The site on this target, an ArsR family transcriptional regulator from Candidatus Woesearchaeota, is a largely hydrophobic, mostly helical surface bordered by charged residues. The chemical problem is to cover the nonpolar side chains with partners of suitable size and shape while leaving the charges either paired or in water. Every structure here is a prediction, and each effect on binding is read from computed assessments of the interface rather than from experiment.

The target sequence, possibly one domain of the full protein, is: MPFMTNTLIEETVKIAKMLGDSNRLKIIELLSKTSLCVHAIVRNLNISQPAVSKHLKLLVDAGILNSEKKGMHVHYTFVKDTFEKHRINLEKIIKK

The starting design, an 82-residue minibinder, is: MSKELAKMIEALQEILGSPNPEEKAKALKKAKKENSKYAKAFEKIDKAHRKFSKSDSIRDFAELLQAIAELFEKAKEAEKKS

The two are predicted to dock like this:
């Protein structure tokens, strides 16, 4: 535990900041239910399409989302395994 | 790891690792008494943990992580000033 604690702390802070933006959290919640394209995501938020696209890029780069071309459109999908990884990391910090 | 951060992690482990609500309440009370400038942070973490434990939702998990991260950052900043 001691050799991993500092790294786990840093990763916990990093993911907390990623999840701390209300629009990014709304995007994650929408996609946890079903895969969506950018247009559908924008319809559910009160921000511009460029702002949504920026959030989506950040979430894909963090491994929280995947993107996939489905027909003529790019669809975004929530990566449940990444979420579970962060749950496990938190458990490692909490457990004595 | 700084001494301040390590102390806060130990207090957090006692609160979040408690086996039942009575032990959790005792750990929370002790943490707040011994670390008064972090009292609100511990309360926020306890509340968020209880919500997440019931819901298992992404939103409640995010809230818990944010509360914990705020504690960690506050402890790191306090160490810098000492």
């Amino acid at each position: 535990m001691p050799f991993m604690t500092n790294t786990l702390i840093e990763e916990t802070v990093k993911i907390a900041k990623m999840l701390g933006d209300s629009n990014r959290l709304k995007i994650i919640e929408l996609l946890s239910k079903t895969s969506l394209c950018v247009h559908a995501i924008v319809r559910n938020l009160n921000i511009s399409q460029p702002a949504v696209s920026k959030h989506l890029k950040l979430l894909v780069d963090a491994g929280i989302l995947n993107s996939e071309k489905k027909g003529m459109h790019v669809h975004y999908t929530f990566v449940k395994d990444t979420f579970e990884k962060h749950r496990i990391n938190l458990e490692k910090i909490i457990k004595k | 790891m700084s001494k301040e951060l390590a102390k806060m992690i130990e207090a957090l482990q006692e609160i979040l690792g408690s086996p039942n609500p009575e032990e959790k309440a005792k750990a929370l009370k002790k943490a707040k008494k011994e670390n008064s400038k972090y009292a609100k942070a511990f309360e926020k973490i306890d509340k968020a943990h209880r919500k997440f434990s019931k819901s298992d939702s992404i939103r409640d998990f995010a809230e818990l992580l944010q509360a914990i991260a705020e504690l960690f950052e506050k402890a790191k900043e306090a160490e810098k000033k000492s």

The binder initially lays helix 4 along the site, with helix 1 alongside. Its D56, R59 and E73 form salt bridges with target R87, E29 and K17, respectively. All mutations are in the binder, and each mutant is compared with the baseline, the best design up to that point.

E14D+Q66V+A69G is computed to be favorable. Binder Q66 lay against target A16 and G20, whereas valine lies against L19 and G20, a nonpolar patch that plausibly suits it better than an amide. G69 gives up alanine's packing with target V13 and only skims the surface, while D14 grazes target K96. The credit cannot be divided, but all three mutations enter the baseline.

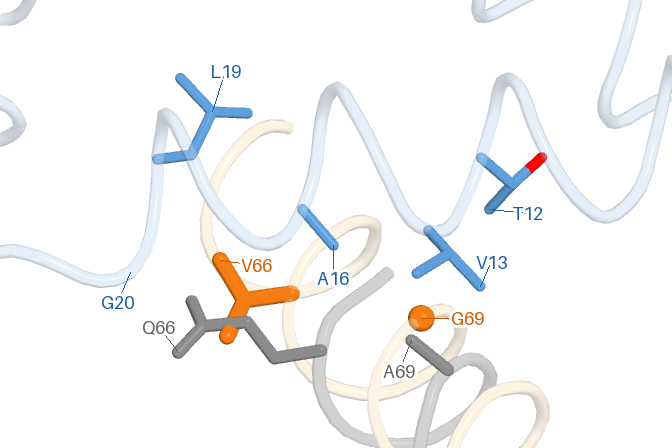
Q66V and A69G beside target T12, V13, A16, L19 and G20, with old side chains gray, new ones orange and target residues blue. Each close-up shows one of several predicted models, with close polar atoms joined by dashes; a bond that most other predictions lack is treated as absent in the text.

D14Q+L16V+F52N ranks about level with the baseline, which stays. Binder V16 still reaches target I94, and Q14 is as marginal a neighbor of target K96 as the aspartate was. N52 largely loses the phenylalanine's contact with target R87, suggesting that this contact is dispensable.

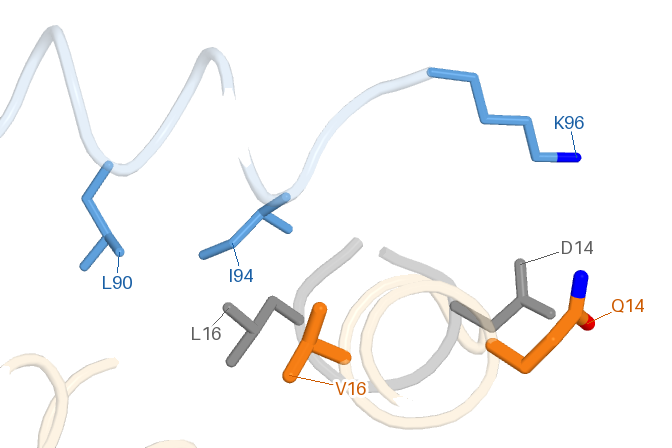
L16V and D14Q with target L90, I94 and K96.

With L16A+F61L, predicted binding is essentially unchanged, and neither mutation is kept. Even alanine at binder position 16 touches target I94. L61 rests against target F83 and R87 as the phenylalanine did, so an aliphatic side chain can apparently stand in for the ring.

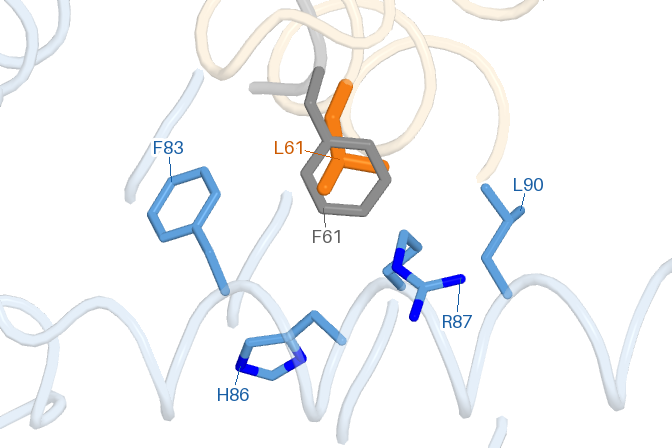
F61L with target F83, H86, R87 and L90.

The calculation disfavors F42L+V66Q. Binder position 42 has no consistent contact with the target before or after, and the restored Q66 meets target L19 and G20 just as valine does. A polar amide may be a poorer cover for that patch, although F42L could also act indirectly through the binder's fold.

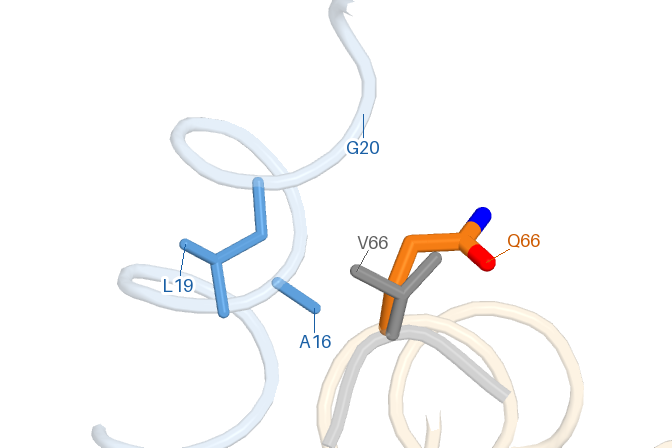
V66Q with target A16, L19 and G20.

I58T+F72Y ranks lower. Binder T58 keeps target F78 and F83 but loses S32, and brings a hydroxyl into an aromatic neighborhood. Y72 keeps target I9 while trading T12 and I93 for V13. Both mutations add polarity at mostly nonpolar contacts, and either could be responsible.

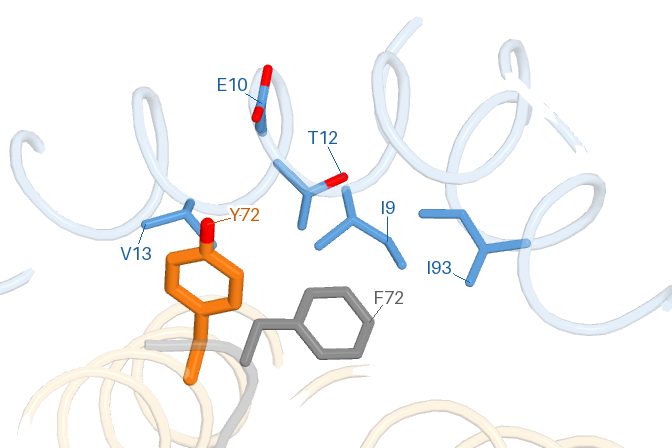
F72Y with target I9, E10, T12, V13 and I93.

Predicted binding is weaker for D56E+L64I+G69A. Binder E56 loses the aspartate's light contact with target R87, and I64 stays only just within reach of target L90. A69 regains target V13, but elsewhere binder L65 exchanges target L19 for L90. The extra methyl at 69 may alter how helix 4 sits, though this mutant does not isolate it.

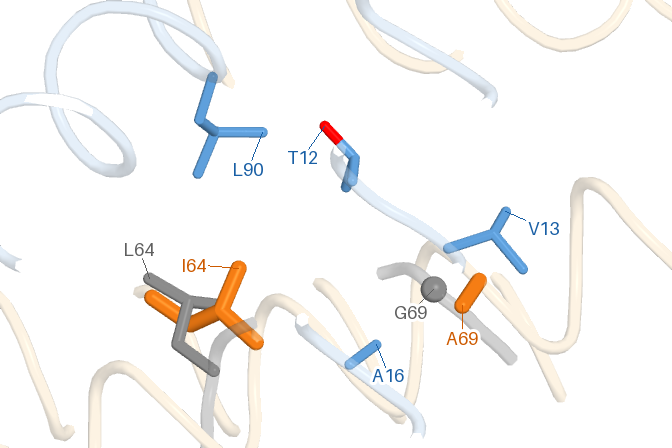
G69A and L64I with target T12, V13, A16 and L90.

F52M+I58A+V66P is computed to be strongly unfavorable. Binder A58 still meets target F78 and F83, but loses S32 and has much less surface to offer, while M52 only brushes target R87. P66 retains target L19 and G20, yet proline lacks the backbone NH that a helix needs for hydrogen bonding. A distorted helix 4 and an underfilled pocket are both reasonable explanations.

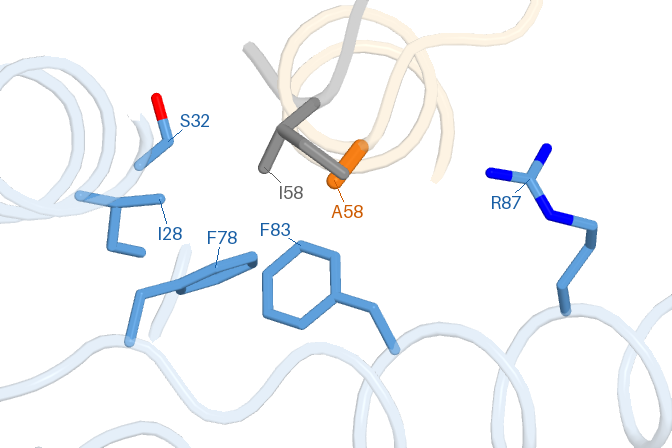
I58A with target I28, S32, F78, F83 and R87.

I9V+L12Y ranks far lower. Shortening binder I9 weakens its contact with target M4, while Y12 engages target I93 more fully than the leucine did. Meanwhile binder F72 loses I93, so the bulky tyrosine may be displacing an existing contact as it makes its own.

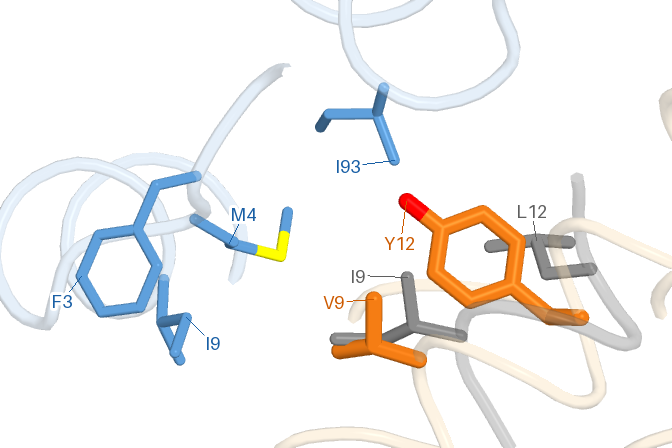
I9V and L12Y with target F3, M4, I9 and I93.

For L16K+R59K+L65K, predicted binding is much weaker, and the binder cannot be placed reliably on the target. In the baseline, binder L16 and L65 cover target I94 and L19, and R59 forms a salt bridge with target E29. R59K preserves the charge, so the likelier problem is the two lysines at hydrophobic contacts, where burial would strip their charges of water.

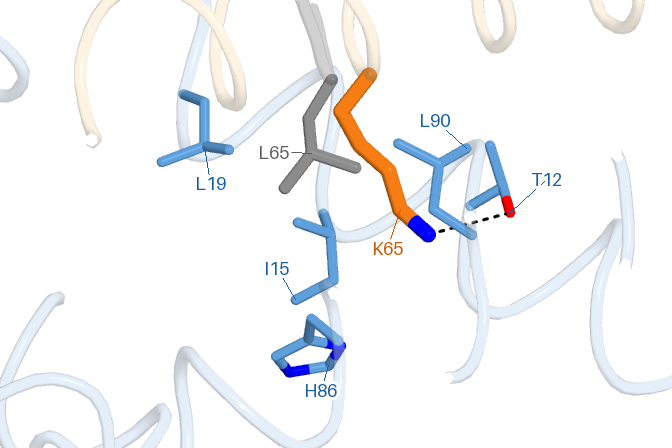
L65K with target T12, I15, L19, H86 and L90.

E63I+K76N makes no clear difference to the ranking and is set aside. Binder position 63 only grazes target L25, whether charged or hydrophobic. Position 76 moves from light contact with target I9 and E10 to equally light contact with I9 and V13. Both appear to be tolerant positions on the rim.

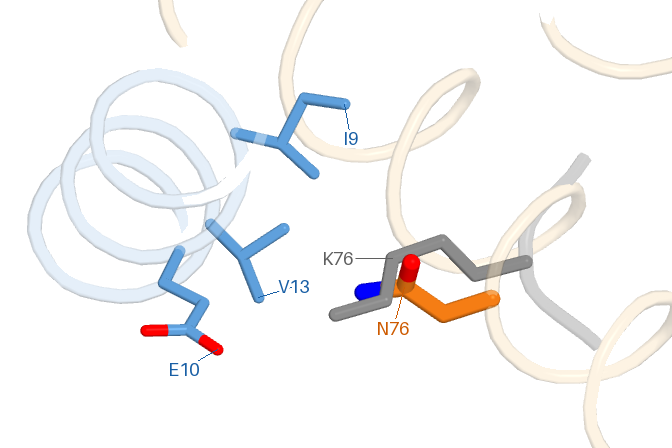
K76N with target I9, E10 and V13.

L12K+F61A is heavily disfavored by the calculation, which finds no trustworthy arrangement of the complex. Alanine removes most of the side chain with which binder F61 covered target F83 and R87, and leucine's earlier tolerance there suggests that bulk matters more than aromaticity. K12 also puts a charge where leucine skimmed target I93, possibly unsettling the binder's own core.

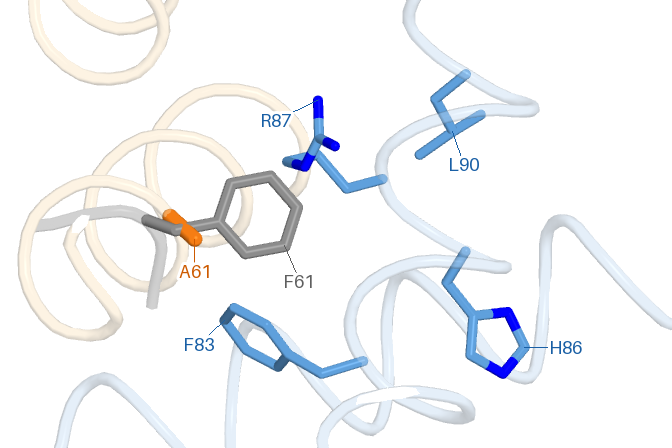
F61A with target F83, H86, R87 and L90.

L5V+D14W+V66M falls far down the ranking. Binder V5 loses a faint contact with target I9, W14 merely brushes target K96, and M66 keeps target L19 and G20. Binder I58, A62 and F72 each lose a partner, hinting at a shifted fit, but the contacts at the mutated positions do not explain so large a drop.

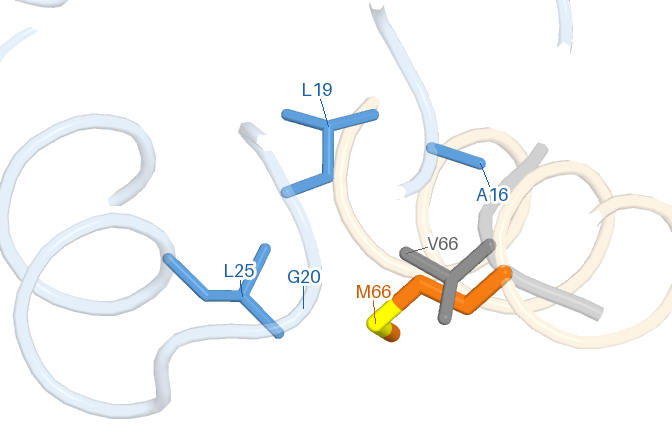
V66M with target A16, L19, G20 and L25.

The calculation finds I58M+F61W+F72Y very unfavorable. Each new side chain gains partners on the target: M58 adds I28, W61 adds L19 and H86, and Y72 hydrogen-bonds to N6, though it again trades T12 and I93 for V13. However, binder A62, L65 and V66 lose target F83, L19 and G20, respectively. The larger residues may be propping helix 4 away from its seat, a reminder that new contacts need not mean a better fit.

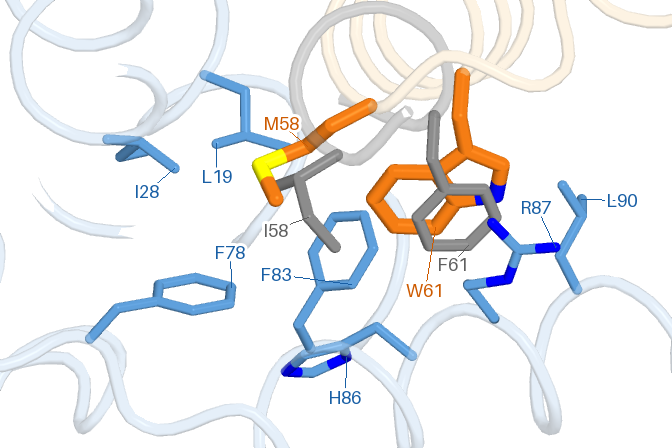
I58M and F61W with target L19, I28, F78, F83, H86, R87 and L90.

Predicted binding is stronger with I58L+F61M. Binder L58 keeps target F78 and F83 and exchanges polar S32 for hydrophobic I28, while flexible M61 keeps target F83 and R87. Binder F52, L64 and L65 now all settle against target L90, although a few contacts are lost elsewhere. The pair seems to let neighboring side chains fit more closely, and both mutations join the baseline.

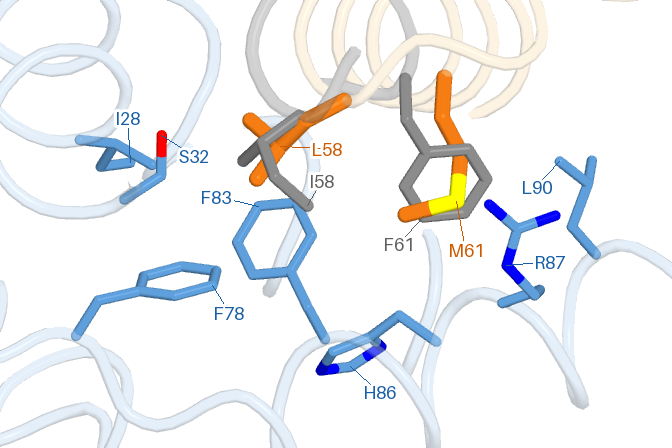
I58L and F61M with target I28, S32, F78, F83, H86, R87 and L90.

Q13L+F72Q+K76R ranks far below this new baseline, and its modelled placement is unreliable. Leucine cannot make the side-chain hydrogen bond from binder Q13 to the backbone of target I93. Glutamine replaces the ring of binder F72, which covered target I9, T12 and I93. Either loss seems more serious than swapping lysine for arginine beside target I9.

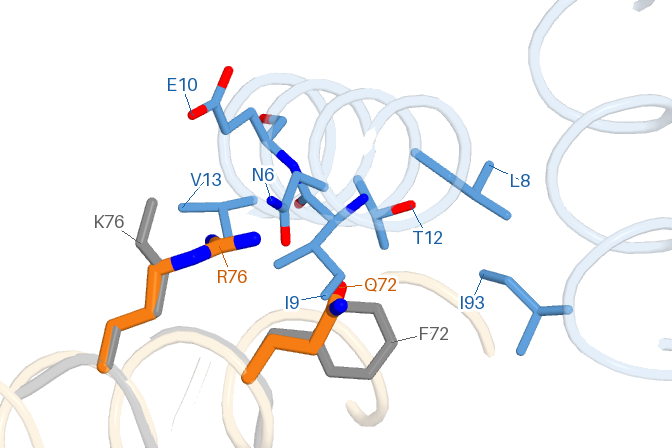
F72Q and K76R, laid onto the baseline's pose, with target N6, I9, E10, T12, V13 and I93.

V66G+F72W is likewise computed to be highly unfavorable, leaving no dependable model of the complex. Glycine removes the binder side chain that covered target A16, L19 and G20, and tends to loosen a helix. Tryptophan may be too large for the space F72 occupies among target I9, T12 and I93.

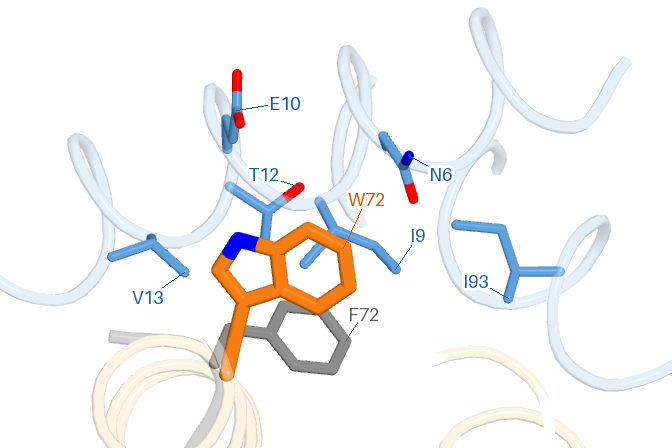
F72W with target N6, I9, E10, T12, V13 and I93.

L16V+I68L leaves predicted binding about where it was, so the baseline stands. Binder V16 again holds on to target I94, and position 68 switches from target T12 to I93. Both positions seem to accept modest changes of shape when they stay hydrophobic.

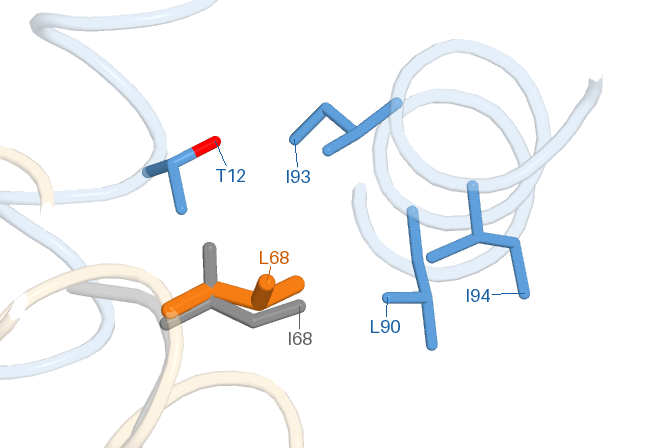
I68L with target T12, L90, I93 and I94.

I9L+L65E is strongly disfavored by the calculation. Binder L9 loses the isoleucine's contact with target I9. E65 remains against target L19 but loses L90, as does binder F52. Mutants carrying either charge at 65 fare badly, which suggests a cost for burying charge here, although both include other mutations.

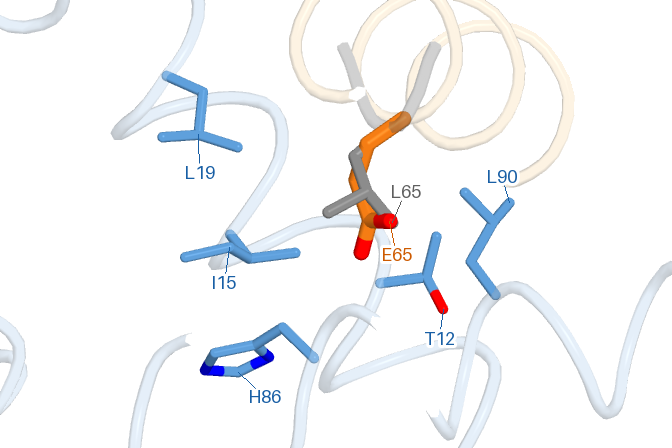
L65E with target T12, I15, L19, H86 and L90.

The best design overall carries E14D+I58L+F61M+Q66V+A69G. It ranks higher than the start, and its interface is predicted with confidence. Its sequence is: MSKELAKMIEALQDILGSPNPEEKAKALKKAKKENSKYAKAFEKIDKAHRKFSKSDSLRDMAELLVAIGELFEKAKEAEKKS

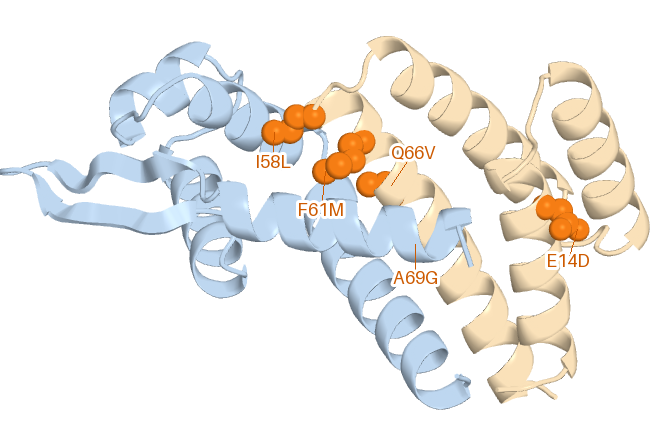
The whole final complex, with the target pale blue, the binder pale orange and side chains that differ from the start shown as orange spheres.

The predictions favor a binder whose helix 4 carries the interface with a row of well-sized hydrophobic side chains. They favor leucine at 58 against target I28, F78 and F83, paired with methionine at 61 against target F83 and R87. Next come leucine at 65 over target L19 and L90, valine at 66 over target A16, L19 and G20, accompanied by glycine at 69, and phenylalanine at 72 among target I9, T12 and I93. Around this row, the best model retains the salt bridges from binder D56, R59 and E73 to target R87, E29 and K17, and the hydrogen bond from binder Q13 to the backbone of target I93, though none is tested alone.

Binder positions 16 and 68 tolerate the small or medium hydrophobic residues tried, and 63 and 76 appear permissive. The predictions argue against charge at 12, 16 or 65, alanine at 58 or 61, oversized rings at 12, 61 or 72, polar groups at 58 or 72, and proline or glycine at 66. Because every mutant combines mutations, these preferences are inferences, but together they point to close-fitting nonpolar side chains in the center, with charges kept at the edge.